# A minibinder on the acidic face of a bacterial glutathione reductase

The surface this binder covers on bacterial glutathione reductase is rich in aspartate and glutamate. It spans helices, short stretches of strand and several loops with exposed backbone. The binder is a helical chain of 80 residues, many of them lysine or arginine.

Target sequence: MNLELIRNALSSSDSESIQTLLDDEETVFWVDWREEDDVLVEYCEEILQTGELSAEELDADNEAGFELFVQYQERRIKVPLETGEGDRHITLVSINQVLKPDYEIRFCIDSNGSDTLAFLPLPTTDWQALESEFGEAVDKHFYRLSDKPNLFTDQVNF

Starting binder: SRKMSKAARKKLEKKLRKFWKKRRKAYQKFKKENPAAVAKVKGLSLSRRKILEKIYAAFYKKHPELLEEEQALARARKGR

Predicted structure:
């Protein structure tokens, strides 16, 4: 994780600083809508290095044939996959839910316009420090995840 | 897809991750080099998925090798 790259992108907002951040795989992870949901948890753990974030996929007697769980420390939640197929967006929201309040994943807005999107996980204290230093510029580059809109399927204007 | 061994699945996941990175970089270069073509498609009154399908169709015409590799990886994921 490289906070200097994040600060450079926020301070300059130029395309070179933004591209340098988005290319750093130790700081951001990329998700294609065709990825498997449990892999996203692994990508997030590789950056955060919590030692405690993991996914478990269990066979289930349902339409999909499986259930996906995300766990962090003593917390374990079931990803609410409604249609029997995976959902990268809801999986990201579920990762945020289990990590709260220690960490938060935000969407890198500058990666929009592709079927592969970039996400930045940080300690909440680092998000707070960036917001203190850069104010509203943080929200111009990093979008907070919620159940809606779905970043992979919905038309979202930033 | 869920019946693949853990080791085989991990090996395939690494190949897919490497491929998505390569495709992503080529796509970003394509958008920079073809801004008018991309803007034309984005101006259409279509869903996000339909707009992306049109842009990637143009992208794959310039990068047929990436389409071929993607199809090969998709076949491997199905265990064929």
């Amino acid at each position: 994780m490289n906070l200097e790259l994040i600060r450079n992108a926020l301070s300059s907002s130029d395309s070179e600083s933004i591209q340098t951040l988005l290319d750093d795989e130790e700081t951001v992870f990329w998700v294609d809508w065709r990825e498997e949901d449990d892999v996203l948890v692994e990508y997030c753990e590789e950056i955060l290095q919590t030692g405690e974030l993991s996914a478990e996929e269990l066979d289930a007697d349902n339409e999909a044939g499986f259930e996906l769980f995300v766990q962090y420390q003593e917390r374990r939640i079931k990803v609410p996959l409604e249609t029997g197929e995976g959902d990268r967006h809801i999986t990201l929201v579920s990762i945020n839910q289990v990590l709260k309040p220690d960490y938060e994943i935000r969407f890198c807005i500058d990666s929009n316009g592709s079927d592969t999107l970039a996400f930045l996980p940080l300690p909440t204290t680092d998000w707070q420090a960036l917001e203190s230093e850069f104010g509203e510029a943080v929200d111009k580059h990093f979008y907070r995840l919620s159940d809606k809109p779905n970043l992979f399927t919905d038309q979202v204007n930033f | 897809s869920r019946k693949m061994s853990k080791a085989a699945r991990k090996k395939l996941e690494k190949k897919l991750r490497k491929f998505w990175k390569k495709r992503r970089k080529a796509y970003q270069k394509f958008k920079k080099e073809n801004p008018a073509a991309v803007a034309k498609v984005k101006g259409l009154s279509l869903s996000r998925r339909k707009i992306l399908e049109k842009i990637y169709a143009a992208f794959y015409k310039k990068h047929p090798e990436l389409l071929e590799e993607e199809q090969a990886l998709a076949r491997a994921r199905k265990g064929r």

All structures and binding outcomes here are computed, not measured. Each design mutates the baseline, meaning the best binder so far, and is compared with it.

## Helix 1 and the loop contacts of helix 3

The predicted outcome of R9H/E13Y/W20H/R48S is a large loss of binding. In the starting binder, R9 forms salt bridges with target E36 and D38, W20 lies against target D32 and R34, and R48 hydrogen-bonds to the backbone of target S114, L151 and F152. The mutant docks differently: H9 loses the bridges, Y13 bonds to target D38, H20 moves to target E35, E36 and V39, and S48 has no lasting partner.

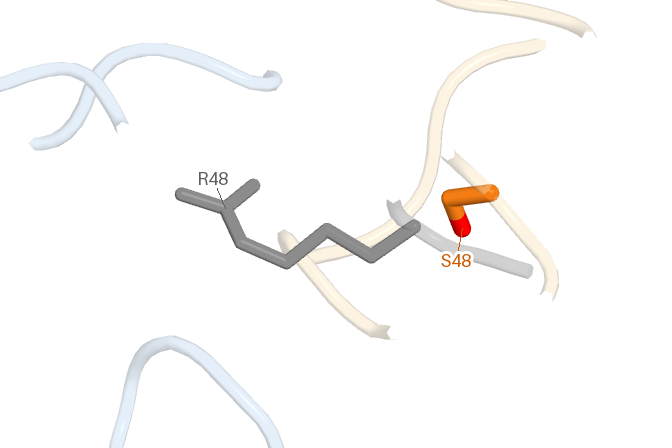
R48S, with the old binder laid onto the new pose and no target residue near enough to draw; close-ups show old side chains in gray, new ones in orange and target residues in blue. In every panel, a dashed line is a polar contact in that particular model; the text goes by what most predictions agree on, which may be fewer bonds.

Computed binding places R2L/R23Q/R24W/R48M far below the baseline. No reliable pose emerges, so we can only count the cost from the old contacts. Binder R2 paired with target E57, R23 with target D32 and D115, and R24 with target E25, while R48 bonded to loop backbone. Removing four positive charges plausibly weakens attraction to this acidic surface.

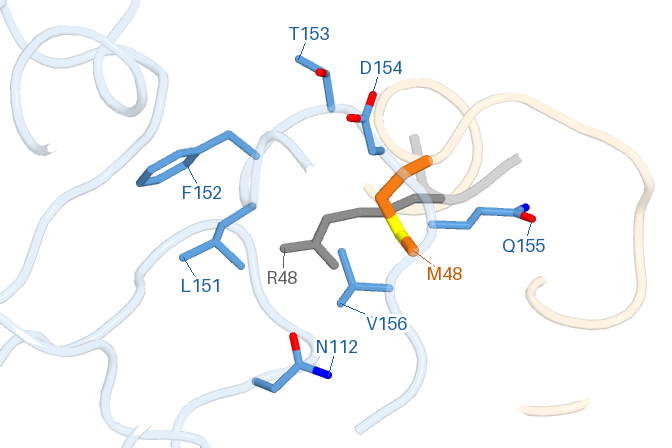
R48M beside target N112 and L151 through V156.

## Helix 4 and the outlying positions

Were the binder to take on E70I/R77L, the expected result would be a large loss of binding. Both original residues engage target R34, E70 through a salt bridge and R77 through a hydrogen bond to its backbone. Hydrocarbon side chains can make neither bond, and both replacements lose touch with the target.

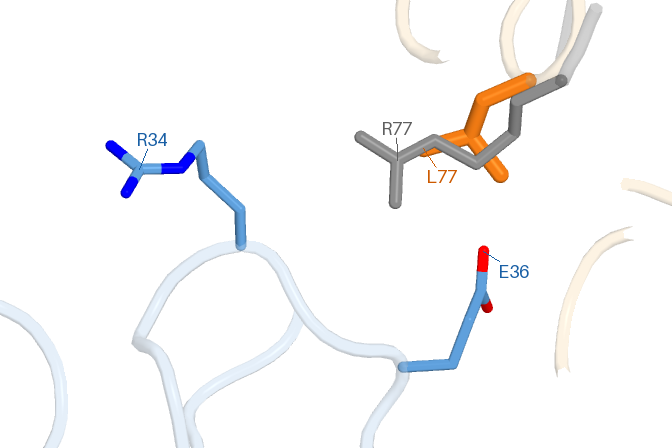
R77L with target R34 and E36.

If we introduce R2E/E13S, we see looser predicted binding. Reversing the charge at binder position 2 removes its salt bridge with target E57 and its contact with target F66. Binder E13 sat among like charges, target E36, D38 and E42. Serine should ease that repulsion, but it only grazes target V39 and Y43, and any benefit fails to carry the pair.

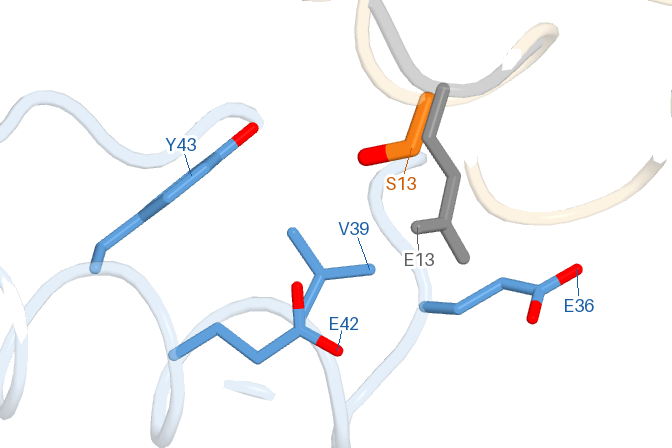
E13S with target E36, V39, E42 and Y43.

The modelled outcome of A37L/K62E is a loss of binding. These positions, in binder helices 2 and 3, have no persistent target contact before or after, so direct contacts cannot explain it. Elsewhere, binder R9 loses its bridge to target E36; a less positive overall charge may also contribute.

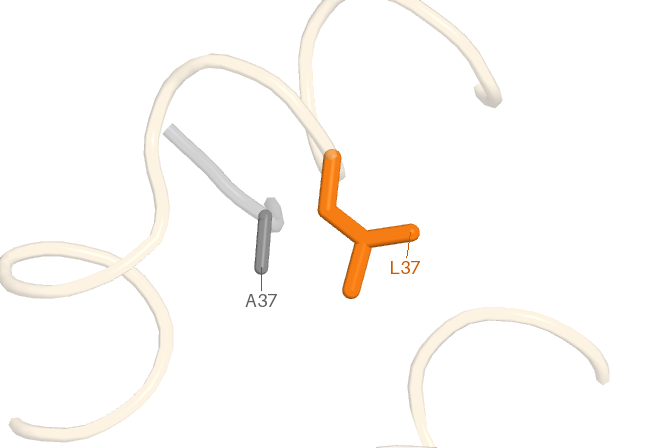
A37L, with no target residue near enough to draw.

## Position 48 and the target's N112–D115 loop

The prediction places R9S/R48S above the baseline, and this design becomes the new baseline. Neither serine holds on to the target, so both arginines' bonds are given up. However, the binder settles into a shifted position, where its Q28 meets target Q19 and its K31 bonds to the backbone of target D110 and N112. The gain may come from this repositioning.

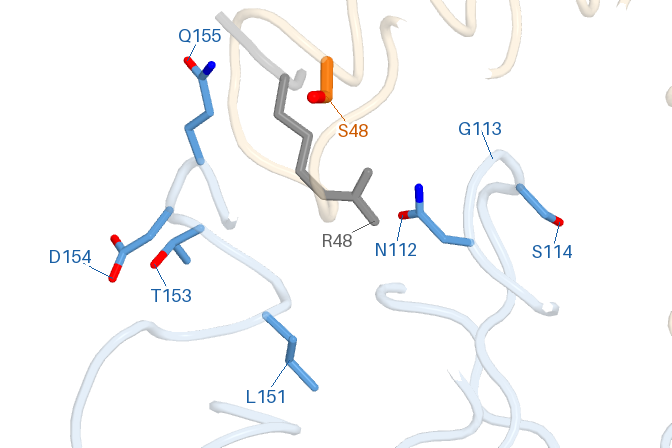
R48S with target N112 through S114, L151 and T153 through Q155.

Were the binder to take on S48R/K78A, we would expect a loss of binding. The restored arginine bonds to target N112 and the backbone of target S114 and L151, while position 78 in helix 4 stays out of contact. The binder moves again, losing the Q28 contact, the K31 bond to target D110 and the bridge from its R24 to target E25. Local gains can come with costs elsewhere.

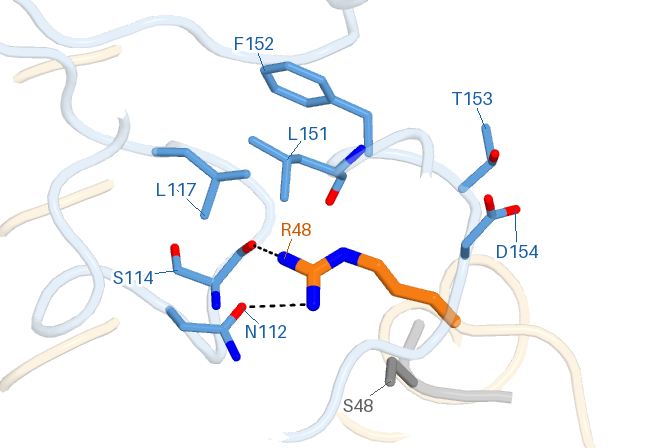
S48R with target N112, S114, L117 and L151 through D154.

If we introduce R17K/S48R, we see much looser predicted binding. Like the arginine it replaces, binder K17 rests on target Y43 and pairs with target E46. R48 regains loop bonds, while binder Q28 and K31 lose their new partners. These contacts do not readily explain why this drop is larger than the previous one.

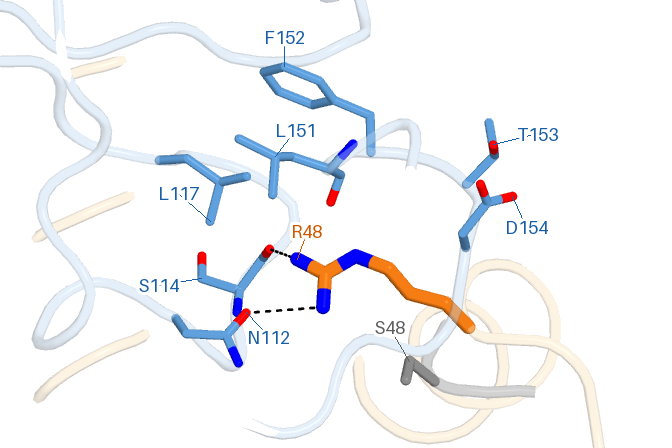
S48R, here paired with R17K, beside target N112, S114, L117 and L151 through D154.

The computed outcome of Y27Q/Q28E is a large loss of binding, with no dependable pose. Binder Y27 bonded to the backbone of target G113 and lay against target S114, and Q28 touched target Q19. Losing the ring while adding a negative charge near an acidic surface could account for this.

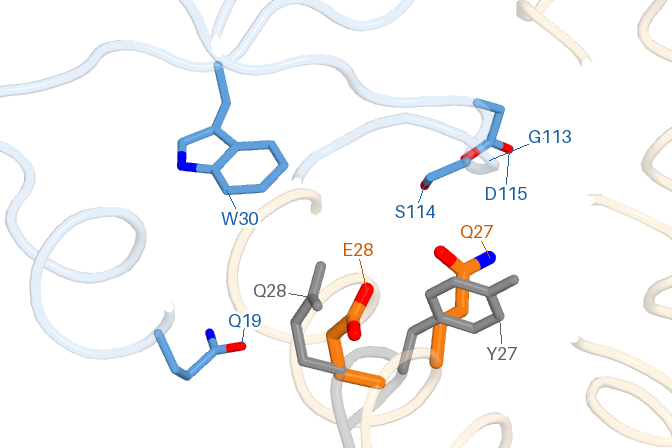
Y27Q/Q28E with target Q19, W30 and G113 through D115.

Modelling ranks S9K/K31R/S48R/K78A above the baseline, so all four mutations carry forward. In an adjusted pose, binder K9 bridges to target E36, R31 bonds to the backbone of target G113 in place of D110 and N112, and R48 ties target N112 and S114 to the L151–D154 stretch. A78 makes no contact. Since S48R/K78A alone lost ground on the same baseline, S9K/K31R makes the difference here, though we cannot separate those two.

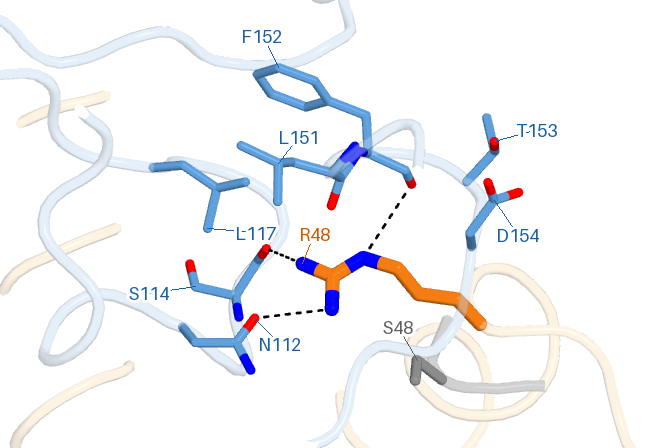
S48R, in the four-mutation design, with target N112, S114, L117 and L151 through D154.

Were the binder to take on R17K/R23K/R48G/Y56F, the predicted result would be a large loss of binding. Binder K17 keeps target E46 but leaves Y43, and K23 keeps target D115 but leaves D32. Glycine forfeits the whole R48 network, and F56 lacks the hydroxyl that bonded to target S114 and the D115 backbone. Even the conservative swaps shed contacts in this shifted pose.

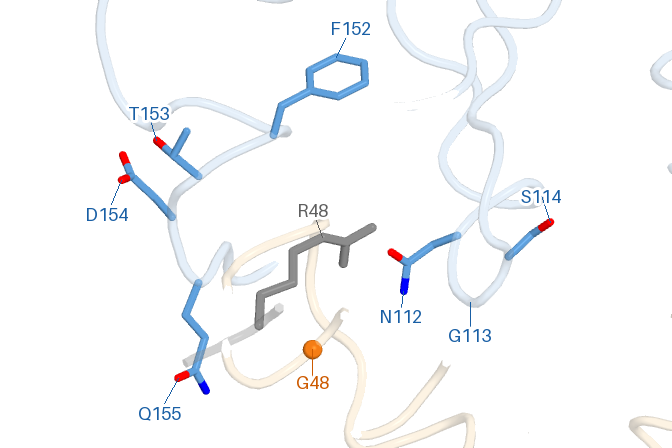
R48G with target N112 through S114 and F152 through Q155.

## The acidic helix and the W33–E36 loop

If we introduce E13N/R17K/K21P/Y27L, we see much looser predicted binding and no trustworthy pose. The mutations remove binder E13's repulsion, but also the K21 bridge to target E25 and the Y27 bond to target G113, while shortening residue 17. Proline cannot donate a backbone hydrogen bond and may also distort helix 1.

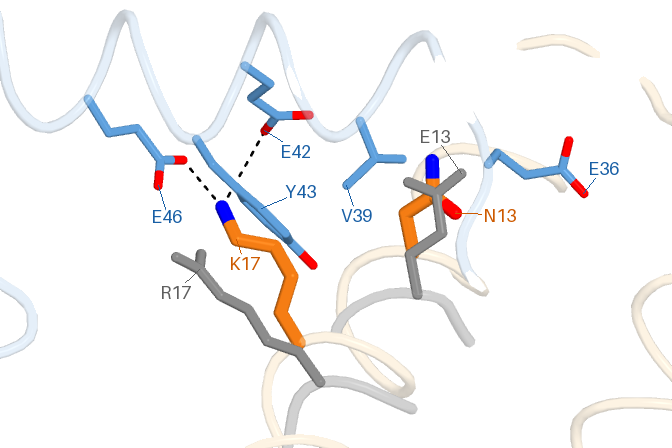
R17K and E13N with target E36, V39, E42, Y43 and E46.

The predicted outcome of E13K/A74L is a gain in binding, and this becomes the baseline. Where glutamate faced like charges, binder K13 bridges to target E42 and leans on target V39, while binder K10 gives up its own E42 bridge. In helix 4, L74 reaches target R34, which alanine did not. Binder R49 also gains bonds to target D115 and the F152 backbone. Both mutations make chemical sense, but neither is tested alone.

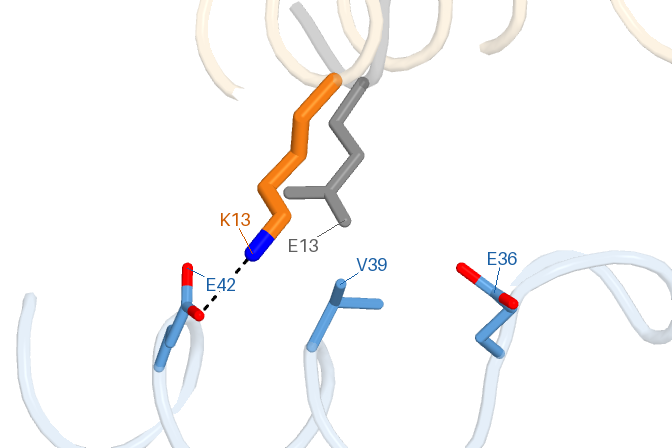
E13K with target E36, V39 and E42.

The computation puts K13Q/R49Q/L74Q/R77L below the baseline. Binder Q13 still touches target V39 but cannot form a salt bridge with E42. Q49 loses the arginine's hold on target W33, D115, F152 and T153. Q74 and L77 only brush target R34 and E36, respectively. Renewed bridges from binder K9 and K10 apparently do not compensate.

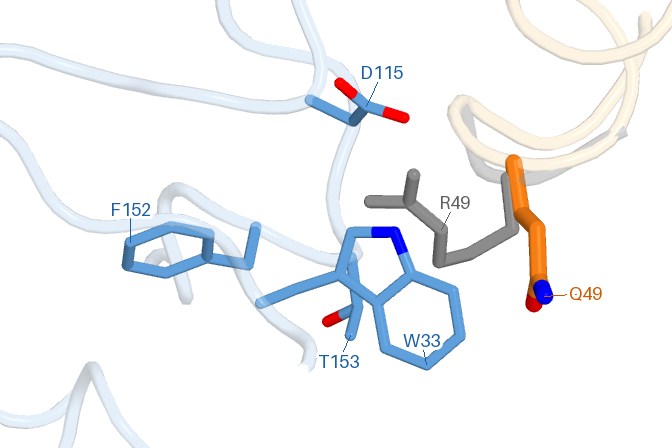
R49Q with target W33, D115, F152 and T153.

## Around target R34 and Q155

Were the binder to take on W20Q/R48Q/E70Y/R77A, we would expect a large loss of binding, and the model finds no convincing pose. Binder W20 covered target D32, R34 and E35, E70 and R77 held target R34, and R48 bonded across two loops. Disturbing these sites together probably leaves too little to orient the binder.

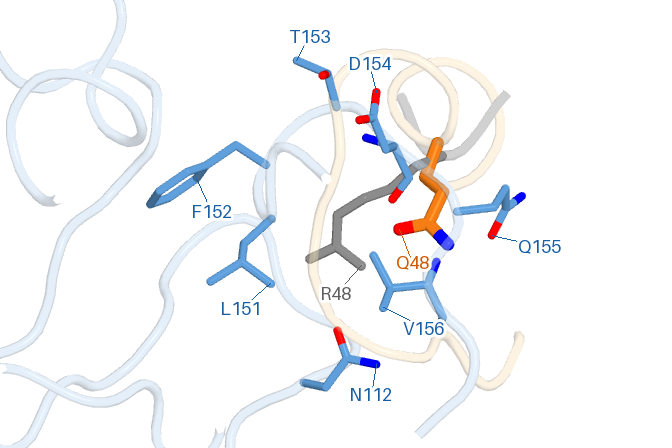
R48Q, laid onto the earlier design's pose, with target N112 and L151 through V156.

If we introduce R49W/I51V, we see much looser predicted binding. Despite its size, binder W49 retains none of the arginine's contacts, and V51 loses a faint touch on target Q155. The binder slides, breaking its Y27 bond to target G113. As glutamine also lost contact at position 49, this site seems to favor a long, positively charged side chain.

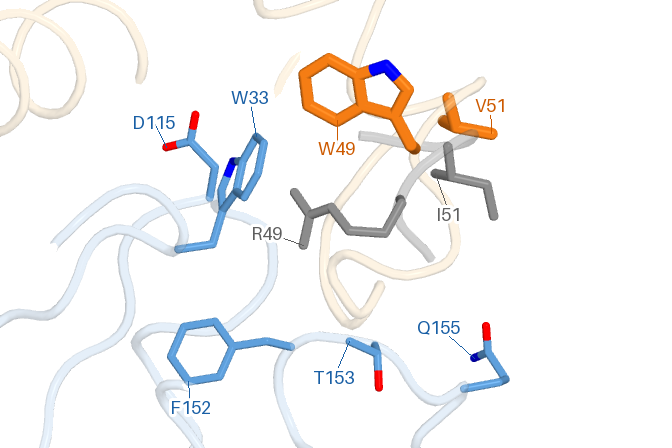
R49W/I51V with target W33, D115, F152, T153 and Q155.

The modelled outcome of S47Q/R77Y is a large loss of binding. Binder loop residue 47 only skims target Q155 either way. Y77 hydrogen-bonds to target E36, but gives up the arginine's charge and its bond to the target R34 backbone. Binder K13 also loses target E42, and R49 leaves target W33, so the cost may be widely spread.

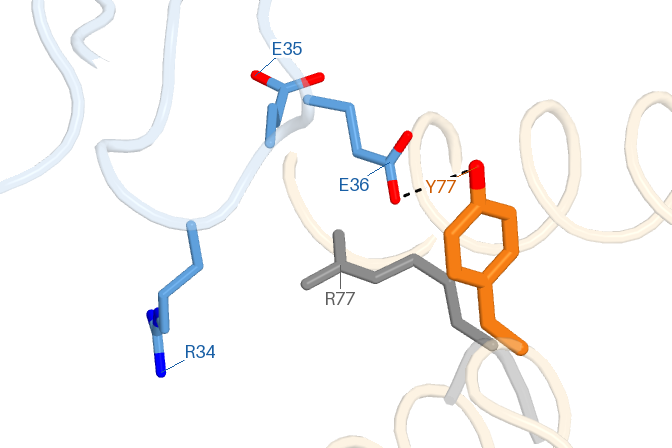
R77Y with target R34, E35 and E36.

Predicted binding places W20Y/S47P about level with the baseline, which stays unchanged. Binder Y20 covers target D32, R34 and E35 just as tryptophan did, suggesting that either ring can serve. P47, in a loop where proline is easier to accommodate, keeps the faint contact with target Q155.

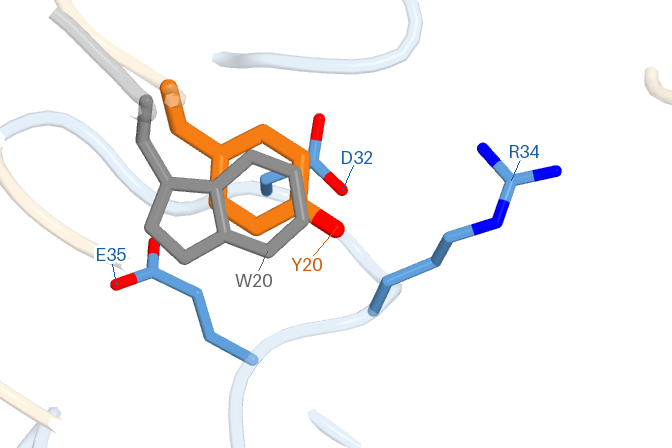
W20Y with target D32, R34 and E35.

Were the binder to take on K13N/W20R, the predicted result would be a large loss of binding. Binder N13 loses the bridge to target E42. R20 gains one with target E35 but leaves target R34, whose like charge may repel it, and binder R23 loses target D115. Adding positive charge is therefore no guarantee, even on an acidic target.

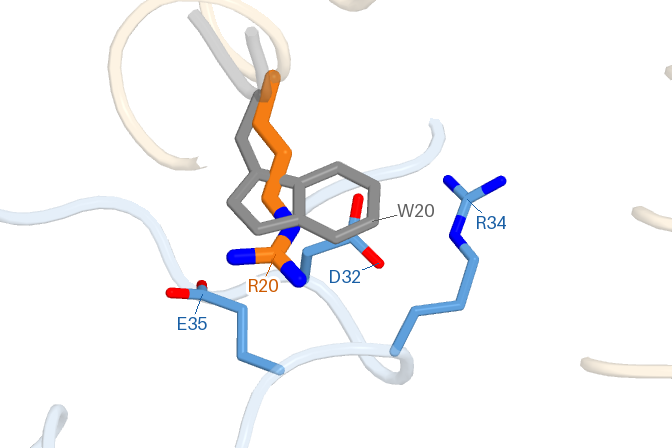
W20R with target D32, R34 and E35.

## What the target asks of a binder

The best design is the baseline established by E13K/A74L. It differs from the start by R9K/E13K/K31R/A74L/K78A, has a confidently modelled interface and is predicted to bind far better.

Final binder: SRKMSKAAKKKLKKKLRKFWKKRRKAYQKFRKENPAAVAKVKGLSLSRRKILEKIYAAFYKKHPELLEEEQALLRARAGR

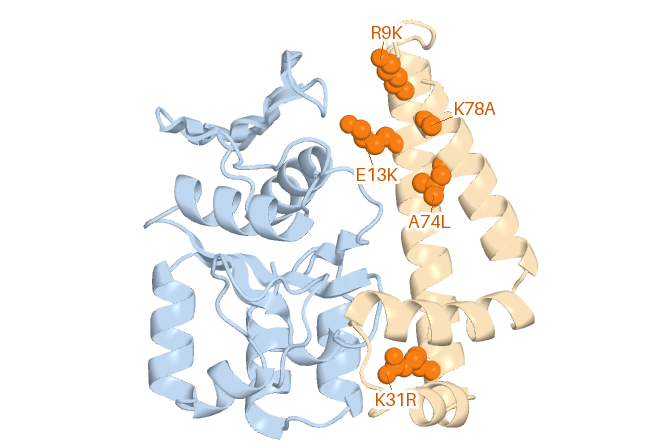
The final complex, with the target in pale blue, the binder in pale orange and side chains that differ from the start as orange spheres.

Because mutations came in groups, the preferences at single positions are inferences. Along binder helix 1, the predictions favor positive side chains facing target acids: K13 at E42, R17 at E46, K21 and R24 at E25, R23 at D32 and D115, and K25 at D23. They also favor tryptophan or tyrosine at position 20, with Y27 and R31 bonding to the target G113 backbone.

In binder helix 3, the favored set is R48, R49 and Y56, supplying hydrogen bonds and charge to the target loops around S114 and F152. R48 depends on context, since one improved design does without it. Around target R34, the predictions favor binder E70 for charge, L74 for packing and R77 for a backbone bond.

They argue against stripping several arginines at once, adding acidic residues to the binding face, putting proline within helix 1 or trading the ring at position 20 for arginine. Even R17K deserves caution, as every design containing it has much weaker predicted binding.